# Reading an antibody interface on a PAS domain protein

The target was a PAS domain-containing protein from Bacteroidota, and the sequence used may represent just one of its domains. The site spanned helices, strands and loops, mixing exposed hydrophobic side chains with charged ones, many of them lysines.

Target sequence: MPDLNLYNESLKNADLKDKSIIMPLMSWDIYSNYYQDLKAQNADFSQLTDLKIGYNWDLKIDLLEELQNNDTILVTNVDLKIEFASQGILEMTGYLPEEVIGKSPKMFQGEKTSEEKRQQIKEAILAQKPFEATVVNYRKSGETYDCHIRSFPVFNKKGQLSHFIALEKAA

The binder was an antibody Fv, made of heavy (VH) and light (VL) variable domains.

Starting design: VH: QVQLVQSGAEVKKPGASVKVSCKASGYTDLLSYYNWVRQAPGQGLEWMGEIFLLRGTTYYDEKFQGRVTMTRDTSISTAYMELSRLRSDDTAVYYCAREPDFFEPGLAYWGQGTTVTVSS VL: DIQMTQSPSFLSASVGDRVTITCRASQSVINILAWYQQKPEKAPKRLIYKATTLSSGVPSRFSGSGSGTEFTLTISSLQPEDFATYYCQQEGSEPYTFGQGTKLEIK

Folding the sequences together gives this model.
């Protein structure tokens, strides 16, 4: 029954004698990173699902797929204050999710956003319509970057405006 | 370009109420927060609260909770701040102020101020 | 609530001097901080927003720096029209508190 000990001994010997030994340590680091990413994504999906259920969202997009395909998902309430930010916001912007909750999305923007794009976004928000734009955003460090945003209103099943969702990628 | 014009100076007795108006001229942006800021004689600026023009949602500084009411009338581009149960330490200049638009923080537009004097 | 503390509260300086005013927050406000200039009997005027961005029409001798909890307004070569009171304000979290002010007077 101690075949596991022989296997473990083989791994230890390989670790000591060969560059392929380093590969198991790199695999542990890579595995740990993938595991932490999966935990973060699952936590984000759970929180988004709680919002969807709690606010009775009439939403047909696949939230898990969108978490996988975008750097960040932001959710604002009808007063345009952030209620949810996915964990990917840290790598994209340098802000922790908890740092942005309760704040306005204007915290990421500045004077470099063109007046035409500002007007497009304002019109879409007021009309409760989706919009797609690339805007100049600011990281916590002050560095600018281009942010591609796909935003849309979210209605509850009674047809009332509940939230806005923004799907964001650094370009 | 936005100009904010406030109602005129007021003299009140302790226990009374005051309602200050702030009319925006020119461009009206429903995605704006109107802020109310006061300044007692010889003192600094004190933020009182905000109102979201589109929805009328308010946030008040704890110091003014229960005494302040902020409202707006979008049809005439006017915001209001009412302060009740006035005390002598409510003597101040009251300003309305707002951000230039949804995407630019900081209070770029200020009213001229409304002097409220509370004396017995 | 986030407390904003300015230093110094009072500053006497000469035309041409370099002047520095500091604002400290009790908690991080990230970079969502504005600087205002106020002259007697006038409404405040925004100089800087987002800690470092100069407002339109403000002379380039004004600059802002900092992030998180410590911020600085600098006037590189003081002019006669710069004698005023200066305030910082955070907009990171409601209530959007002001510093107590820094009065800058001519020496």

All structures here were predicted, and every verdict on binding was computed from them rather than measured. Each step made one or more substitutions in the baseline, the best design up to that point. Residues are numbered sequentially along each chain, not by an antibody convention.

## The heavy-chain loops H3 and H2

Step 1 combined VH D101G, F102Y and P105V in CDR-H3. Asp101 had formed salt bridges with target Arg118 and Lys122 while lying near the like-charged Glu115. Phe102 had rested against target Leu80 and Pro105, and the binder's own Pro105 had grazed target Lys106.

The variant ranked far worse and could not be placed confidently on the target. Lost salt bridges and a looser loop were plausible causes, but the three substitutions could not be judged separately.

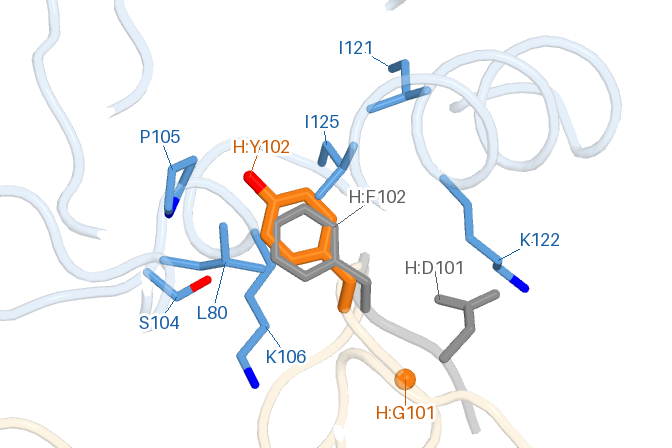
VH F102Y and D101G near target Leu80, Pro105 and Lys122, with old side chains in gray, new ones in orange and target residues in blue. Dashes in these pictures mark polar contacts in a single prediction; the text follows the consensus of the predictions, so the two can differ.

Step 2 tried VH R55Y in CDR-H2, where the arginine lay against target Val78. It ranked worse, with no dependable binding geometry. A rigid aromatic ring may have fitted poorly beside this target loop.

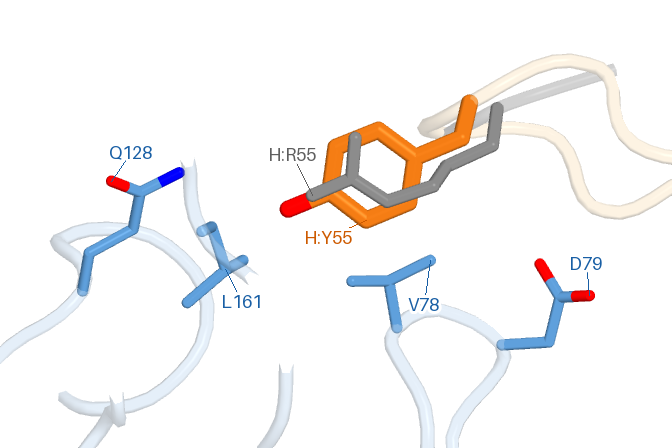
VH R55Y beside target Val78 and Asp79.

Step 3 made VH T57S in the same CDR. Thr57 had both touched target Asp79 and hydrogen-bonded to it.

This design ranked better and became the baseline. Serine kept the hydrogen bond without the packing, and VH Phe102 gained contact with target Ile125. The hydroxyl seemed to be the useful part, and dropping the methyl group may have let the loops settle more comfortably.

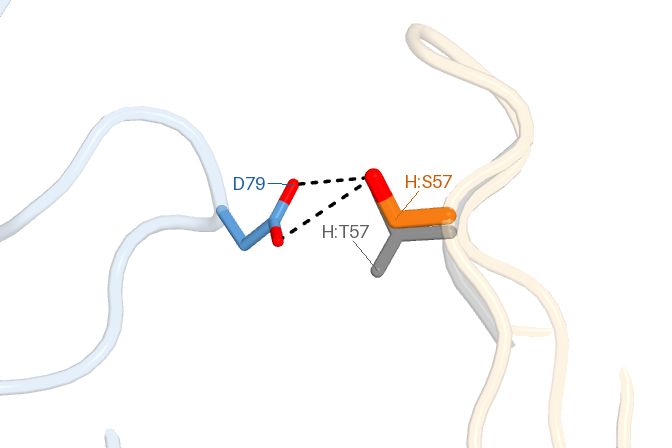
VH T57S next to target Asp79.

## Around target Lys81

Step 4 introduced VL E94L in CDR-L3, replacing a glutamate that formed a salt bridge with target Lys81. The ranking hardly moved, and Glu94 stayed. Leucine found no lasting partner, so the bridge appeared dispensable, perhaps because VH Glu50 and VL Tyr96 also held that lysine.

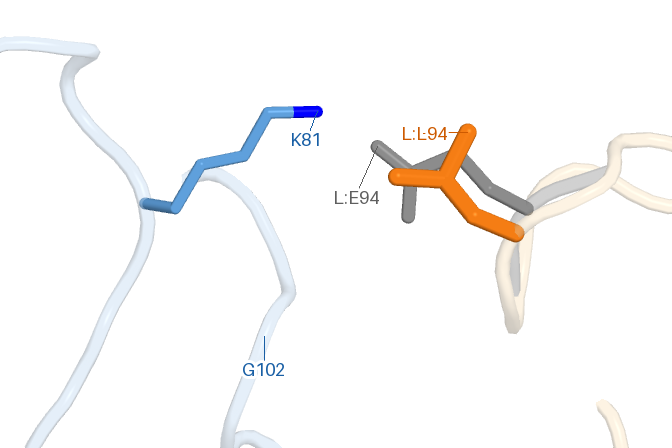
VL E94L with target Lys81 and Gly102.

## The target helix from Glu115 to Leu126

Step 5 paired VH L31E in CDR-H1 with VH F103K in CDR-H3. Leu31 had nestled against target Lys122, Ile125 and Leu126, and Phe103 against target Gln109, Arg118, Ile121 and Lys122.

The pair ranked far worse, and no reliable complex emerged. Putting charges where hydrophobic side chains had covered the helix was probably costly, although neither substitution was tested alone.

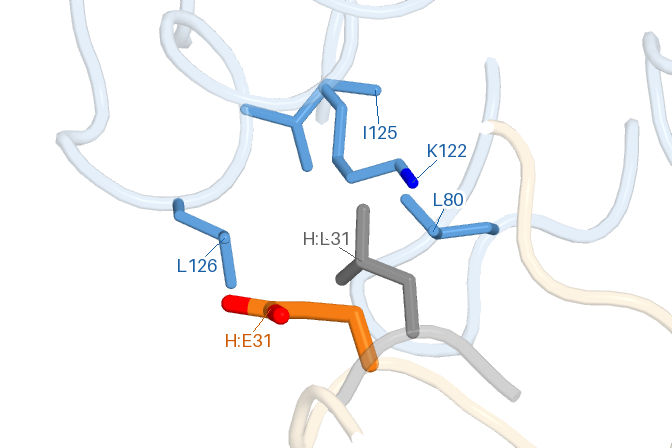
VH L31E, overlaid on the earlier design's pose, among target Leu80, Lys122, Ile125 and Leu126.

Step 6 brought together VH L30Y, VH D101L and VL G92S. In this baseline, VH Leu30 touched target Leu126, VH Asp101 only brushed target Lys122, and the backbone of VL Gly92 hydrogen-bonded to target Lys103.

A far worse ranking followed, with the binder's position uncertain. Added bulk, a lost negative charge or a strained CDR-L3 backbone could each have contributed.

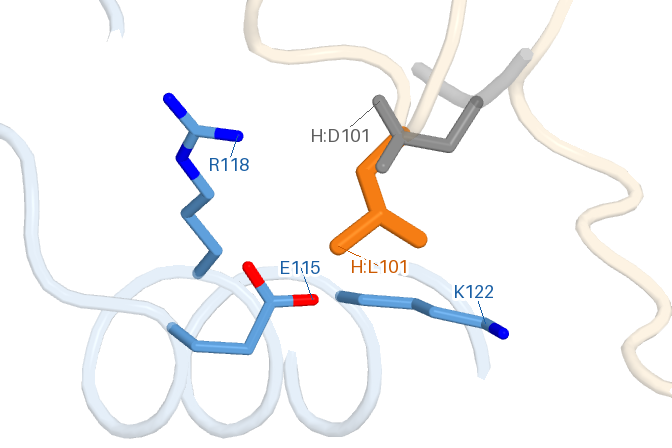
VH D101L facing target Glu115, Arg118 and Lys122.

## The target loop at Val78 and Asp79

Step 7 joined VH R55H to VL N31S. Arg55 by now formed a salt bridge with target Asp79 as well as touching Val78, while VL Asn31 made only glancing contact with target Tyr95.

The combination ranked far worse and gave no trustworthy placement. Arg55 had more to lose, making its replacement the likelier cause, though not a proven one.

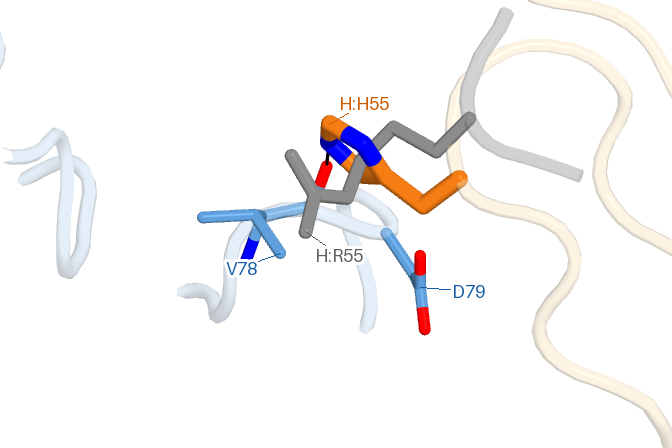
VH R55H beside target Val78 and Asp79.

Step 8 applied VH R55Y alone, this time to the Ser57 baseline, in which the arginine engaged both target Val78 and Asp79. It ranked far worse, and the prediction failed to settle on a clear arrangement. Tyrosine could not supply the salt bridge, which may have compounded an awkward fit for its ring.

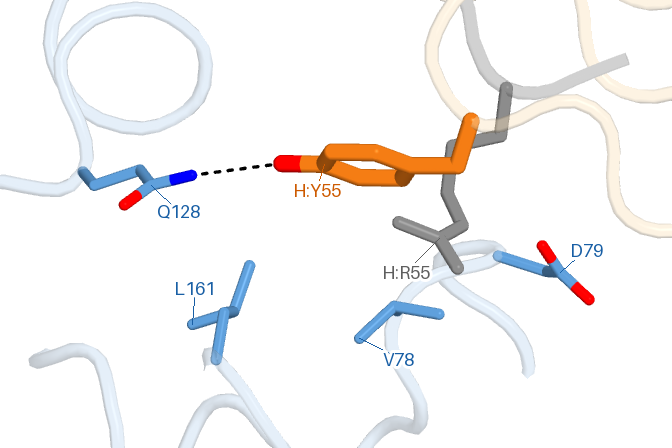
VH R55Y with target Val78, Asp79, Gln128 and Leu161.

## Heavy-chain contacts along the helix

Step 9 tested VH L54K, at a CDR-H2 leucine that leaned on target Leu126. The design ranked far worse, leaving no convincing docked structure. Lysine presumably made a poor partner for that hydrophobic patch, and it added positive charge near an already basic surface.

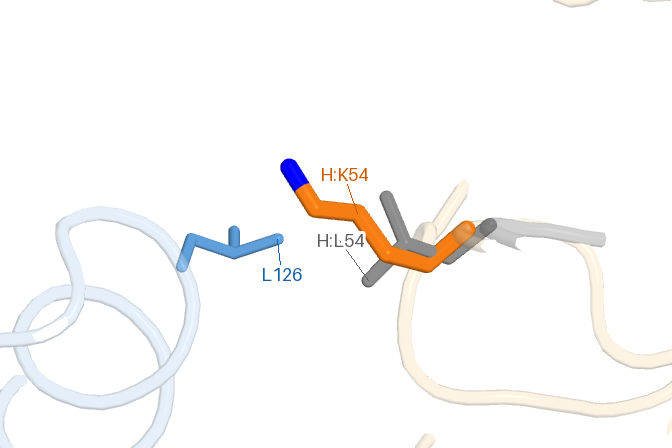
VH L54K opposite target Leu126.

In step 10, VH F103D replaced the ring that lay among target Gln109, Arg118, Ile121 and Lys122. This too ranked far worse, without a well-defined complex. Aspartate might look attractive beside arginine and lysine, but those residues also have long hydrocarbon stems. Together with Ile121, they apparently favored a broad nonpolar partner over a small charged one.

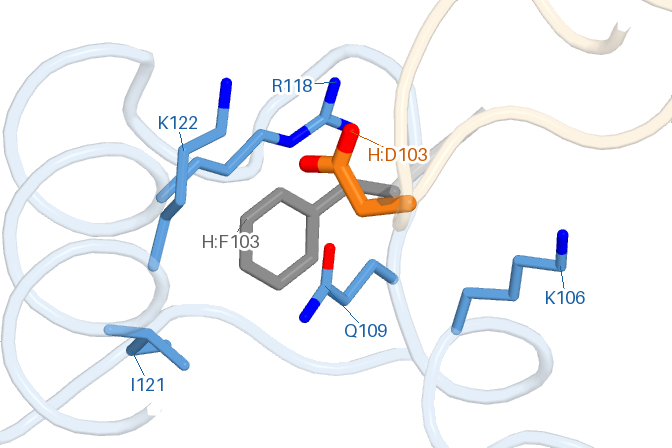
VH F103D among target Gln109, Arg118, Ile121 and Lys122.

## CDR-L1 and CDR-H2

Step 11 made VL I30L in CDR-L1, where isoleucine sat against target Tyr95 and Glu99. Leucine ranked better and was carried forward. It touched the same residues, while VL Lys50 lost a hydrogen bond to the backbone of target Met107. These contacts did not explain the gain.

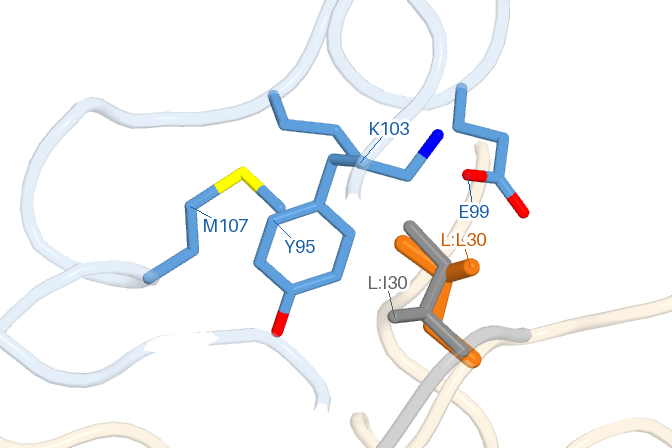
VL I30L near target Tyr95, Glu99 and Met107.

Step 12 combined VH L53F and R55T. Leu53 had no consistent contact with the target, whereas Arg55 still touched target Val78 and paired with Asp79.

The result ranked better, and both substitutions entered the baseline. Phe53 likewise made no regular contact, while Thr55 stayed against Val78 and hydrogen-bonded to Asp79. A positive charge was therefore not essential at position 55, at least alongside Phe53. A compact polar residue plausibly did the same job, but the credit could not be divided between the substitutions.

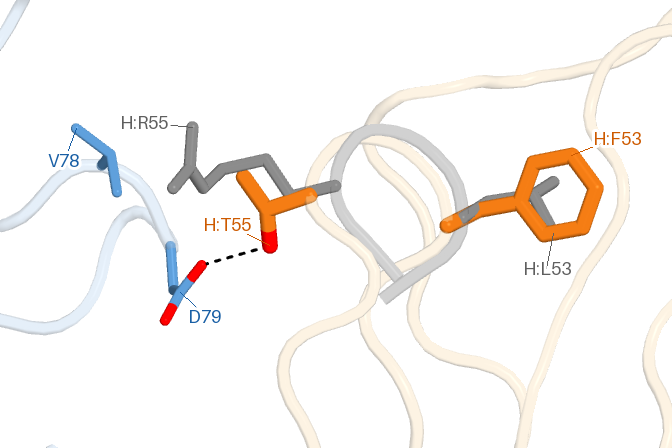
VH R55T and L53F with target Val78 and Asp79.

Step 13 tried VH T55Y, replacing the threonine that touched target Val78 and bonded to Asp79. Tyrosine ranked worse. It kept the Val78 contact but lost the hydrogen bond, and a new contact between VH Leu31 and target Leu80 did not make up the difference. This suggested that position 55 needed a polar group suitably placed for Asp79.

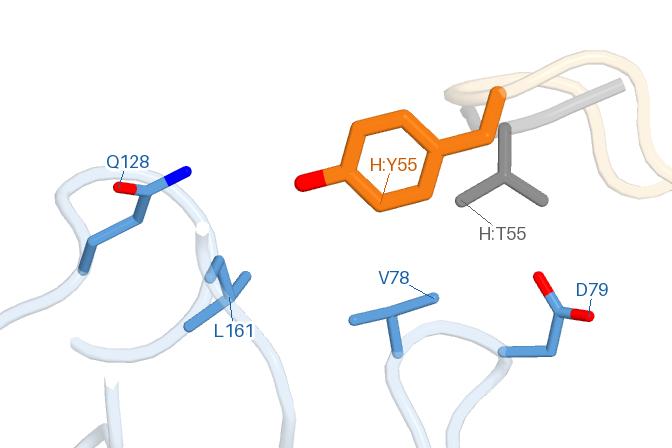
VH T55Y beside target Val78 and Asp79.

Step 14 made VL I32L at a CDR-L1 residue resting on target Lys103. It ranked about level with the baseline and was not adopted. Leucine preserved that contact, and VH Leu31 picked up target Leu80. Either isomer seemed able to cover the lysine's stem.

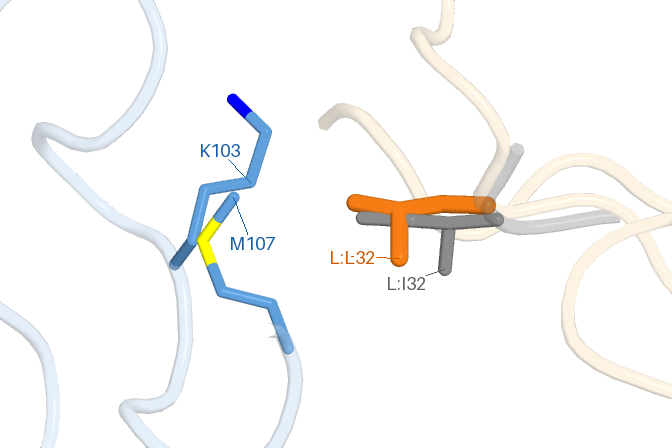
VL I32L near target Lys103 and Met107.

Step 15 introduced VH F52K in CDR-H2, where the phenylalanine lay across target Asp79 and Leu80.

The variant ranked far worse. Lysine still touched Asp79 and hydrogen-bonded to its backbone, but it left Leu80. The salt bridge from VH Glu50 to target Lys81 disappeared, as did the contact between VH Thr55 and target Val78, although VH Tyr27 gained a hydrogen bond to target Lys122. The ring had probably both covered Leu80 and helped position its neighbors, roles that new hydrogen bonds could not fill.

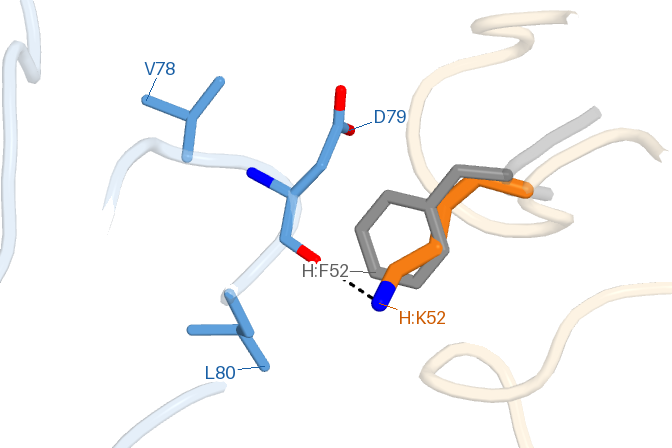
VH F52K with target Val78, Asp79 and Leu80.

## CDR-H3 together with CDR-L1

Step 16 combined VH P100K, VH F102M and VL I32L. Pro100 had no persistent target contact. Phe102 lay against target Leu80 and Ile125 and made a backbone hydrogen bond to target Lys106, while VL Ile32 touched target Lys103.

The trio ranked better and was kept. VH Lys100 formed a salt bridge with target Glu115, though it also approached the like-charged Arg118. VH Met102 touched target Leu80, Lys122 and Ile125 without the earlier backbone bond, and VL Leu32 reached target Met107 as well as Lys103. VH Asp101 regained its bridge to target Arg118 and pressed against Lys122, while again lying near Glu115.

A richer network of charges and a flexible methionine may both have helped. Since I32L alone had been neutral, the gain probably involved the CDR-H3 pair, but neither member was isolated.

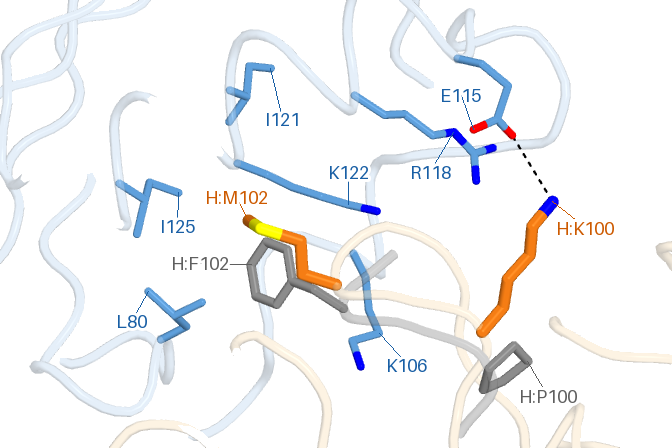
VH F102M and P100K among target Leu80, Glu115, Arg118, Lys122 and Ile125.

## The whole interface

The step 16 design was the best overall and ranked far better than the start, with a confidently predicted interface. It carried VH L53F, R55T, T57S, P100K and F102M, plus VL I30L and I32L.

Final design: VH: QVQLVQSGAEVKKPGASVKVSCKASGYTDLLSYYNWVRQAPGQGLEWMGEIFFLTGSTYYDEKFQGRVTMTRDTSISTAYMELSRLRSDDTAVYYCAREKDMFEPGLAYWGQGTTVTVSS VL: DIQMTQSPSFLSASVGDRVTITCRASQSVLNLLAWYQQKPEKAPKRLIYKATTLSSGVPSRFSGSGSGTEFTLTISSLQPEDFATYYCQQEGSEPYTFGQGTKLEIK

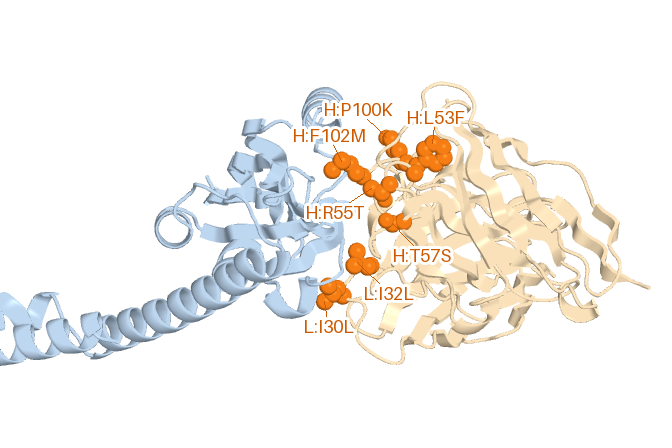
The whole final complex, with the target in pale blue, the binder in pale orange and side chains that differ from the start as orange spheres.

The predictions favored hydrophobic coverage of target Leu80 and of the helix face bearing Ile121, Ile125 and Leu126. Single substitutions made the clearest case for VH Phe52, Leu54 and Phe103, while VH Leu30, Leu31 and Met102 completed that surface. On VL, leucine was preferred at position 30, and either leucine or isoleucine served at 32.

Around this core, the best-ranked design offered target Asp79 small hydroxyl side chains at VH 55 and 57. It met the helix's charges with VH Asp29, Lys100, Asp101 and Glu104, and held target Lys81 with VH Glu50, VL Tyr96 and the replaceable VL Glu94. For predicted binding, the main things to avoid were an aromatic ring at VH 55 and charged residues in place of the hydrophobic anchors, even where an opposite charge lay close by on the target.